# Mutating a nanobody against YhbY

The target was the ribosome assembly RNA-binding protein YhbY from a Gammaproteobacteria bacterium.

Target sequence: MHLTGKQKRSLRGMAHDKKPVVSIGSQGLSESVLSEIEIALEHHELIKIKLPAGNKEERSEMLTKACSETLSEPIQLIGRVGVLFRKAKKSKIEFA

Starting nanobody, numbered sequentially along its chain: EVQLVESGGGLVQAGGSLRLSCVASGIDVEDSQLAWYRQPPGNERDWVATIRDGQTKYADSVKGRFTVSRDNAKNTLYLQMNSLEPEDTATYYCWDVFRRIWGQGTLVTVSS

All structures and binding effects here were model predictions, and experiments might show something different.

## Candidate 1: R52T and F98V

Relative to the starting nanobody, which served as the reference, R52T with F98V greatly weakened the predicted association. In CDR2, R52 had formed a salt bridge with target E42 and a hydrogen bond to the K87 backbone. In CDR3, F98 had rested against target E38 and I39. The variant could not be placed reliably, but threonine plausibly lacked the charge and reach to replace arginine.

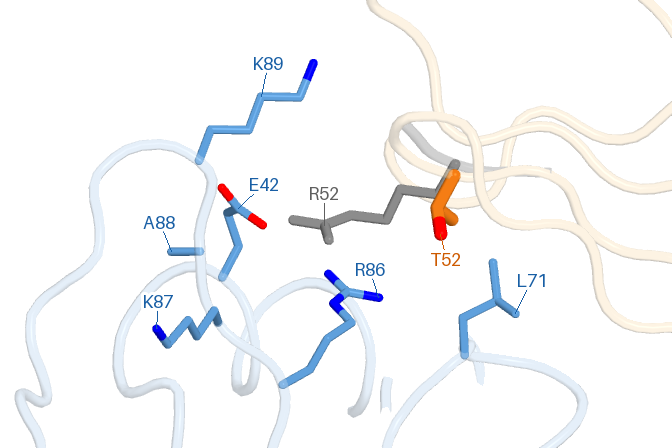
R52T overlaid on the reference pose, with the old side chain gray, the new one orange, and target residues including E42, R86 and K87 blue. Dashes in these pictures mark polar contacts in a single prediction; only those that persist from model to model count as bonds in the text.

## Candidate 2: I51M and R52M

Against the target, the I51M/R52M variant was predicted to perform far worse than the reference. Binder I51 had only grazed target L71, making R52 the likelier source of the loss. Methionine is long and flexible but cannot form a salt bridge with target E42. No dependable complex emerged to check this explanation.

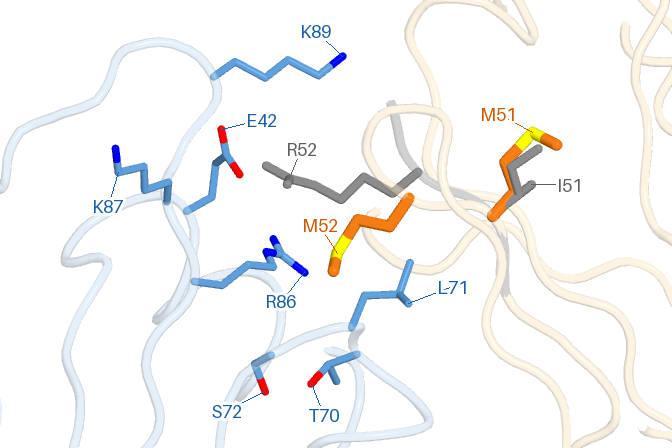
I51M and R52M overlaid on the reference pose, near target E42, L71 and R86.

## Candidate 3: R52F and F98Y

In the R52F/F98Y variant, predicted recognition was much poorer than in the reference, and the binding arrangement was uncertain. Binder R52 had lain against target R86 despite their like charges. Phenylalanine would remove that repulsion, but probably at the greater cost of the bonds to target E42 and K87. The hydroxyl added at binder position 98 could not be judged separately.

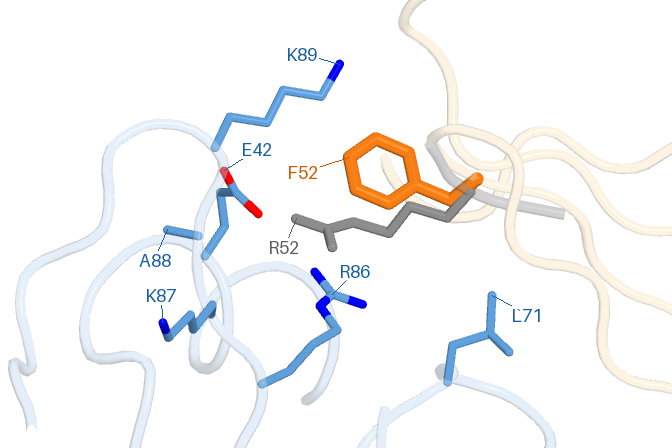
R52F superimposed on the reference pose, beside target E42, R86 and K87.

## Candidate 4: F98T and R100Y

When F98T and R100Y were introduced into the reference, predicted binding weakened. Both CDR3 residues had leaned on a target helix, F98 at E38 and I39, and R100 at S32 and S35. Shrinking one side chain and giving the other a rigid ring may have spoiled that fit, although the new contacts remained unresolved.

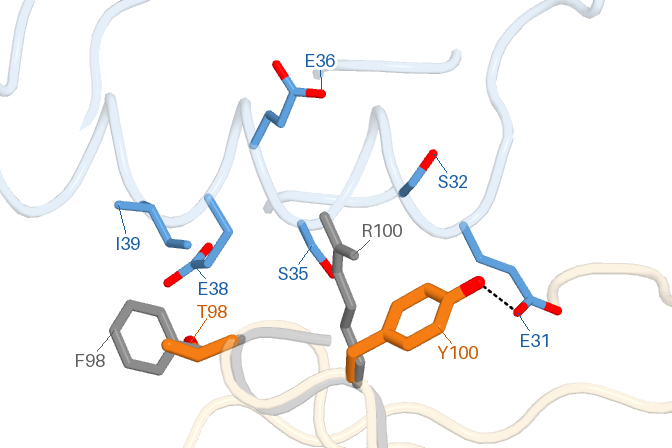
F98T and R100Y beside target S32, S35, E38 and I39.

## Candidate 5: K57R and F98L

Relative to the reference, K57R with F98L strengthened the predicted association. In CDR2, R57 kept lysine's packing against target S68 and L71, while adding a salt bridge with E73 and hydrogen bonds to the C67 and S72 backbones. Arginine's broad guanidinium group can engage several acceptors at once, which probably helped.

Binder L98 still touched target E38 but no longer I39, and binder V97 lost contact with target L34, so leucine's own value was unclear. Both mutations were carried into the new reference.

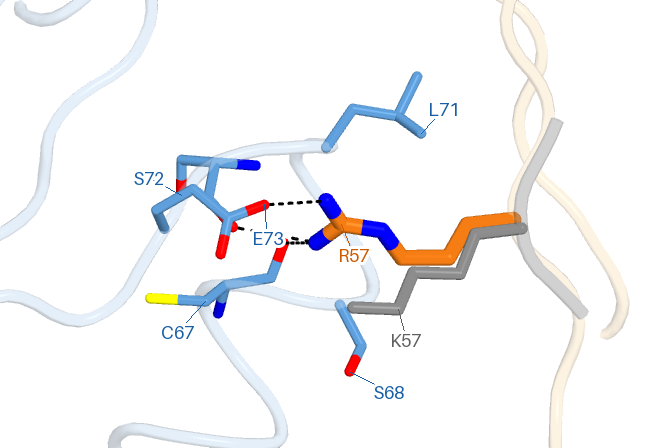
K57R among target C67, S68, L71, S72 and E73.

## Candidate 6: W95R and L98E

Against the target, the W95R/L98E variant performed far worse than the reference in the predictions and yielded no trustworthy complex. In CDR3, W95 had covered target E31 and L34, while L98 had touched target E38. Arginine gave up a broad aromatic surface, and glutamate may have been repelled by target E38.

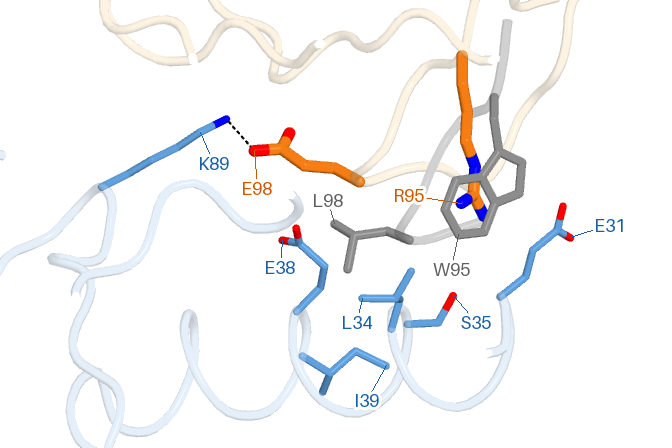
W95R and L98E near target E31, L34 and E38.

## Candidate 7: R57Y and L98G

In the R57Y/L98G variant, computed recognition was much poorer than in the reference. Its position on YhbY was uncertain, but tyrosine could not have reproduced the salt bridge from binder R57 to target E73. Glycine left no side chain to rest on target E38 and may also have loosened CDR3.

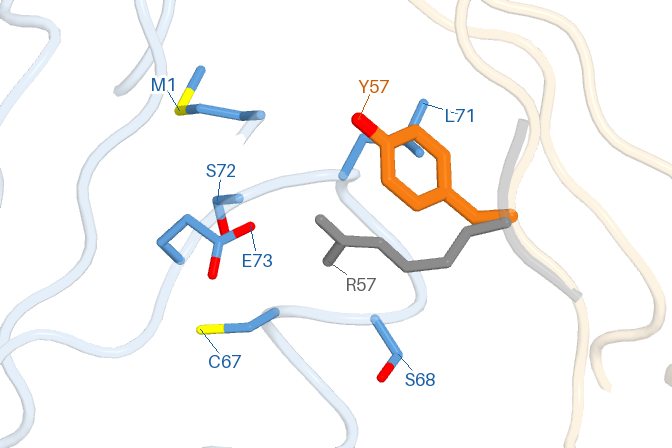
R57Y overlaid on the reference pose, beside target C67, S72 and E73.

## Candidate 8: R52S and R57K

When R52S and R57K were introduced into the reference, predicted binding fell sharply, with no reliable docking arrangement. Serine was probably too short to reach target E42 or K87 as R52 had. Lysine at binder position 57 had earlier provided packing without arginine's polar bonds, so keeping the charge there did not guarantee keeping the contacts.

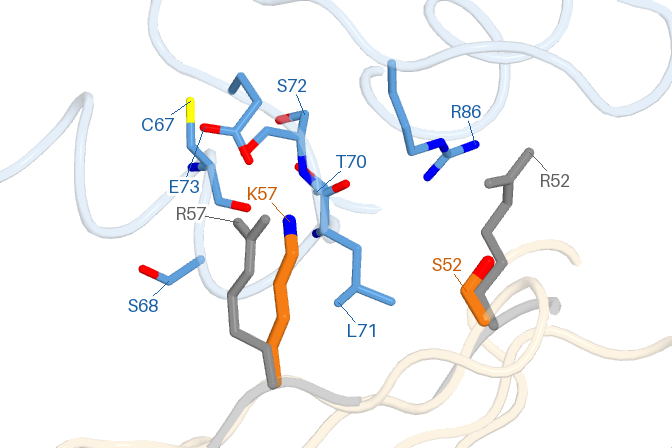
R52S and R57K overlaid on the reference pose, near target C67, S72, E73 and R86.

## Candidate 9: T50K and L98Y

Relative to the reference, T50K with L98Y greatly weakened the modelled association. In CDR2, T50 had hydrogen-bonded to the target's E69 backbone and touched its L71. A long, charged lysine may not have fitted so close to the target, and tyrosine added bulk where L98 had met target E38. The modelled complex was too uncertain to show either effect.

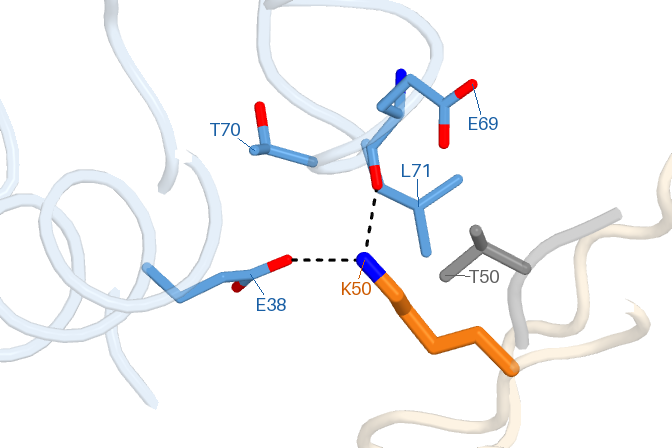
T50K beside target E38, E69, T70 and L71.

## Candidate 10: Q33L and R52E

Against the target, the Q33L/R52E variant was predicted to fare far worse than the reference and could not be positioned with confidence. Leucine could not make the hydrogen bonds that Q33, in CDR1, had offered target E38 and R86. Reversing the charge at binder position 52 probably turned attraction to target E42 into repulsion, despite the positive R86 nearby.

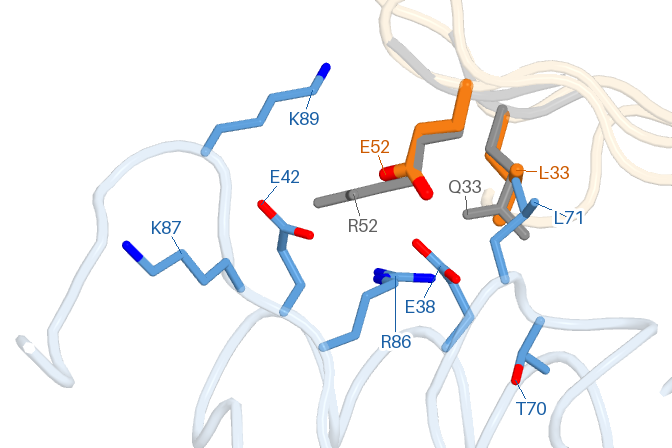
Q33L and R52E superimposed on the reference pose, near target E38, E42 and R86.

## Candidate 11: Q33Y and I51V

In the Q33Y/I51V variant, predicted recognition was much poorer than in the reference. Valine only trimmed a binder residue that had scarcely reached target L71. Tyrosine seemed the likelier problem, since its ring could have crowded glutamine's place near target E38 and R86, but no reliable structure confirmed this.

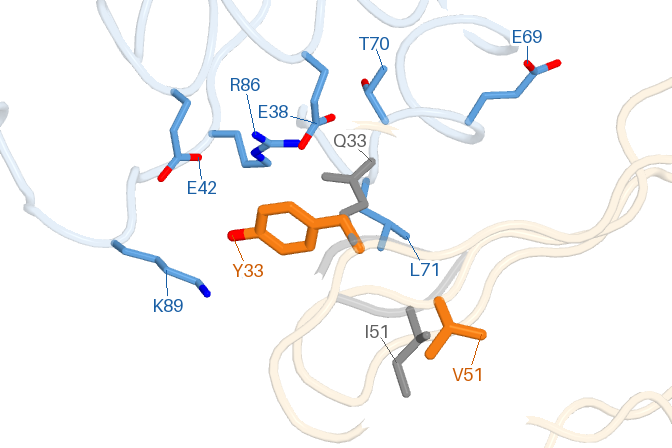
Q33Y and I51V near target E38, T70, L71 and R86.

## Candidate 12: R52F and R100Q

When R52F and R100Q were introduced into the reference, computed binding became much weaker and the interface ill-defined. Phenylalanine again removed the charge that had paired with target E42, while glutamine shortened the side chain lying along target S32 and S35. Repeated losses with different partner mutations implicated binder R52, without isolating it.

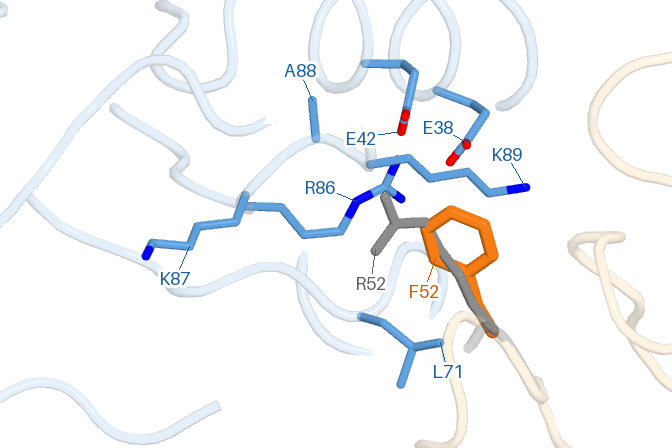
R52F overlaid on the reference pose, near target E38, E42, R86 and K87.

## Candidate 13: R52Q and Q55E

Relative to the reference, R52Q with Q55E greatly weakened the predicted association, leaving no convincing complex. Glutamine could donate hydrogen bonds but could not replace arginine's salt bridge with target E42. Binder Q55 had only brushed target M1 and L71, although making it negative may have been unfavorable against this largely acidic site.

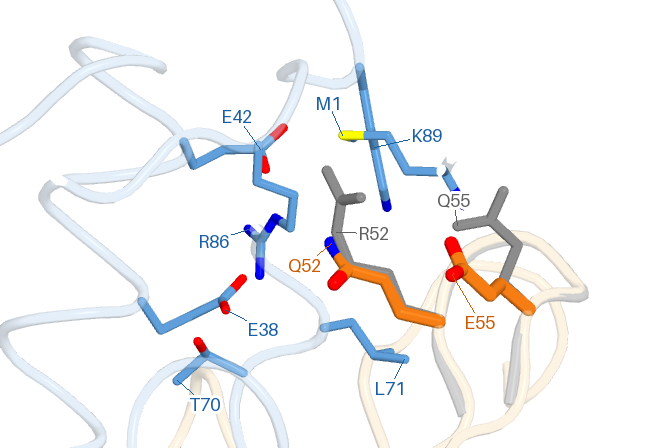
R52Q and Q55E overlaid on the reference pose, beside target M1, E42, L71 and R86.

## Candidate 14: T50S and V97T

Against the target, the T50S/V97T variant was predicted to perform better than the reference. Binder S50 kept both the hydrogen bond to the target's E69 backbone and the contact with its L71, suggesting that threonine's methyl group was dispensable. In CDR3, T97 touched target L34 as well as E38, whereas valine had reached only E38.

Neighboring contacts shifted too. Binder Q33 exchanged its hydrogen bond to target E38 for one to the E69 backbone, the binder's L98 backbone bonded to target S35, and binder W95 lost contact with target L34. The gain may have come from this resettling, and both mutations entered the reference.

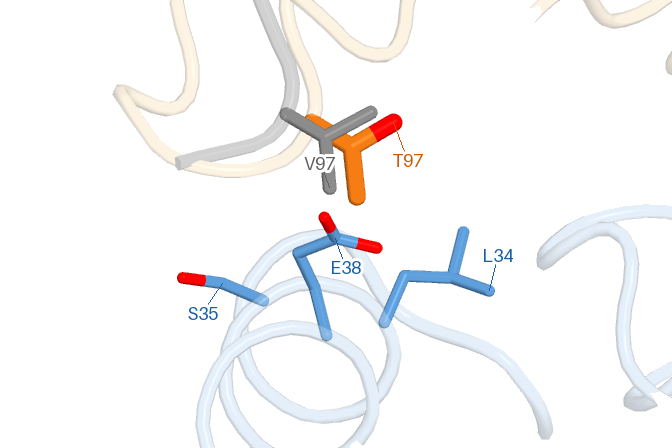
V97T beside target L34, S35 and E38.

## Candidate 15: Q33M and T56I

In the Q33M/T56I variant, predicted recognition was greatly improved over the reference. Binder M33 gave up glutamine's hydrogen bond to the target's E69 backbone, kept its packing against E38 and T70, and also reached L71. A flexible, nonpolar chain apparently suited the carbon-rich surfaces of these target residues.

Binder position 56 only skimmed target L71 before and after, while framework R45 regained a salt bridge with target E31 seen in the starting complex. The contacts pointed toward M33, but the mutations were not tested apart. Both were kept in the new reference.

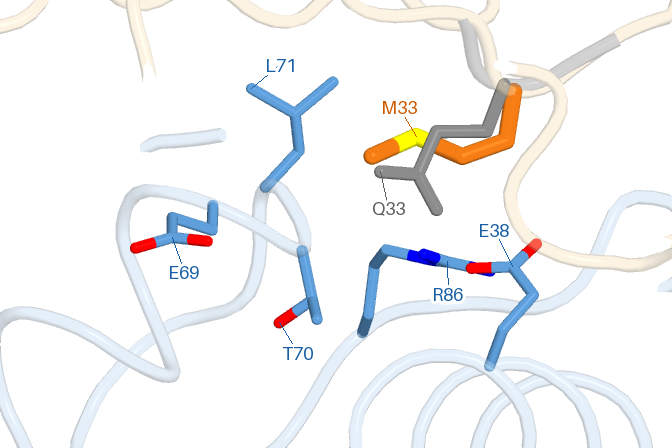
Q33M among target E38, E69, T70 and L71.

## Candidate 16: W95K and T97S

When W95K and T97S were introduced into the reference, predicted binding weakened greatly. Binder K95 formed a salt bridge with target E31, where tryptophan had packed, but S97 lost threonine's contact with target L34 and hardly reached E38.

Elsewhere, binder Y37 lost its hydrogen bond to target E69, binder R45 its salt bridge with target E31, and binder R52 its packing against target R86. Binder Q55 gained a hydrogen bond to the target's M1 backbone. The new polar bonds apparently could not repay these wider losses.

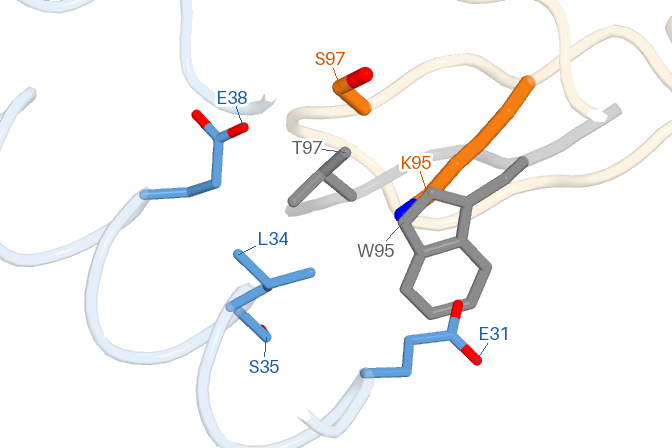
W95K and T97S near target E31, L34, S35 and E38.

## Candidate 17: S50T and Q55R

Relative to the reference, S50T with Q55R weakened the computed association. Binder T50 made the same contacts as serine, with target E69 and L71. Binder Q55 had by now settled against target L71, whereas R55 lay against target M1, and binder M33 also lost its L71 contact. Poorer coverage of that leucine was a plausible cause, and either mutation could have contributed.

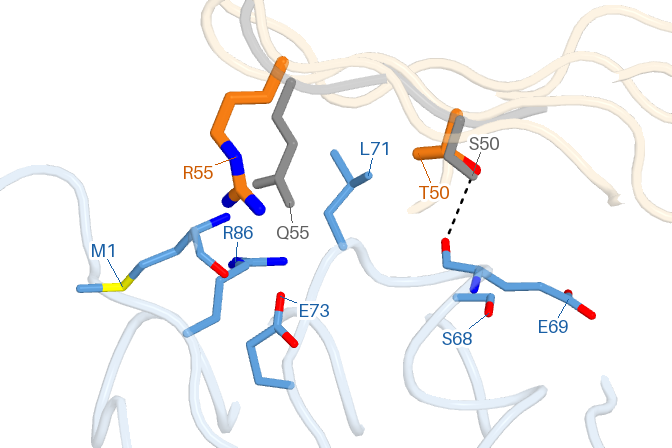
S50T and Q55R beside target M1, E69 and L71.

## Candidate 18: S32M and S50D

Against the target, the S32M/S50D variant was predicted to perform far worse than the reference, and its placement was unreliable. In CDR1, S32 had made only glancing contact with target K89. Charged aspartate could not donate serine's hydrogen bond to the target's E69 backbone and may have been repelled by nearby acidic groups, making S50D the likelier cause.

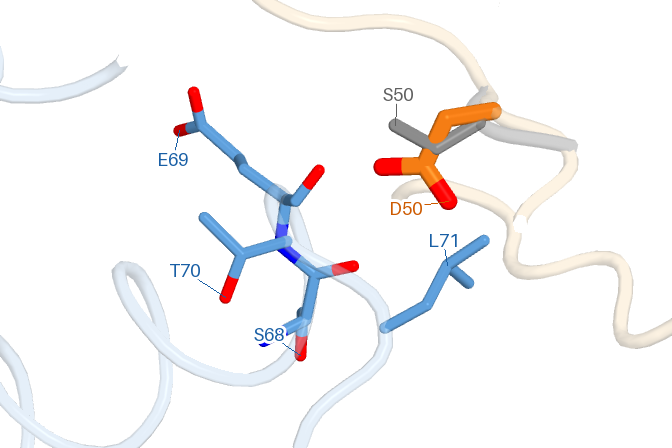
S50D overlaid on the reference pose, beside target S68, E69, T70 and L71.

## What the predictions favored against YhbY

The best design was candidate 15, which carried Q33M, T50S, T56I, K57R, V97T and F98L. It was predicted to bind far better than the starting nanobody, with a confidently modelled interface.

Final sequence: EVQLVESGGGLVQAGGSLRLSCVASGIDVEDSMLAWYRQPPGNERDWVASIRDGQIRYADSVKGRFTVSRDNAKNTLYLQMNSLEPEDTATYYCWDTLRRIWGQGTLVTVSS

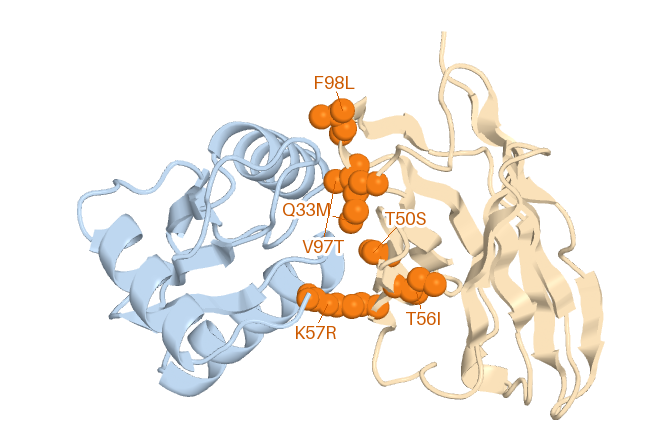
The whole final complex, with the target pale blue, the binder pale orange, and side chains that differ from the start as orange spheres.

The predictions favored arginine at binder positions 52 and 57, where it paired with target E42 and E73, respectively, while also bonding to the target backbone. Near target L71, they favored a small hydroxyl side chain at binder position 50, flexible methionine at 33 and the original glutamine at 55. The contacts did not explain any benefit from binder I56.

Along the target helix spanning E31 to I39, the preferred CDR3 presented aromatic W95, compact T97, aliphatic L98 and long R100. The binder's framework also took part, with R45 and W102 engaging target E31, and Y37 and W47 meeting target E69.

The predictions argued against replacing binder R52 or W95, putting a charge at position 50, adding an aromatic ring at 33, or making 98 acidic or very small. Because mutations came in pairs, each preference remained an inference. Overall, the favored binder reached the target's acidic residues with arginines while keeping close packing around target L34, E38 and L71.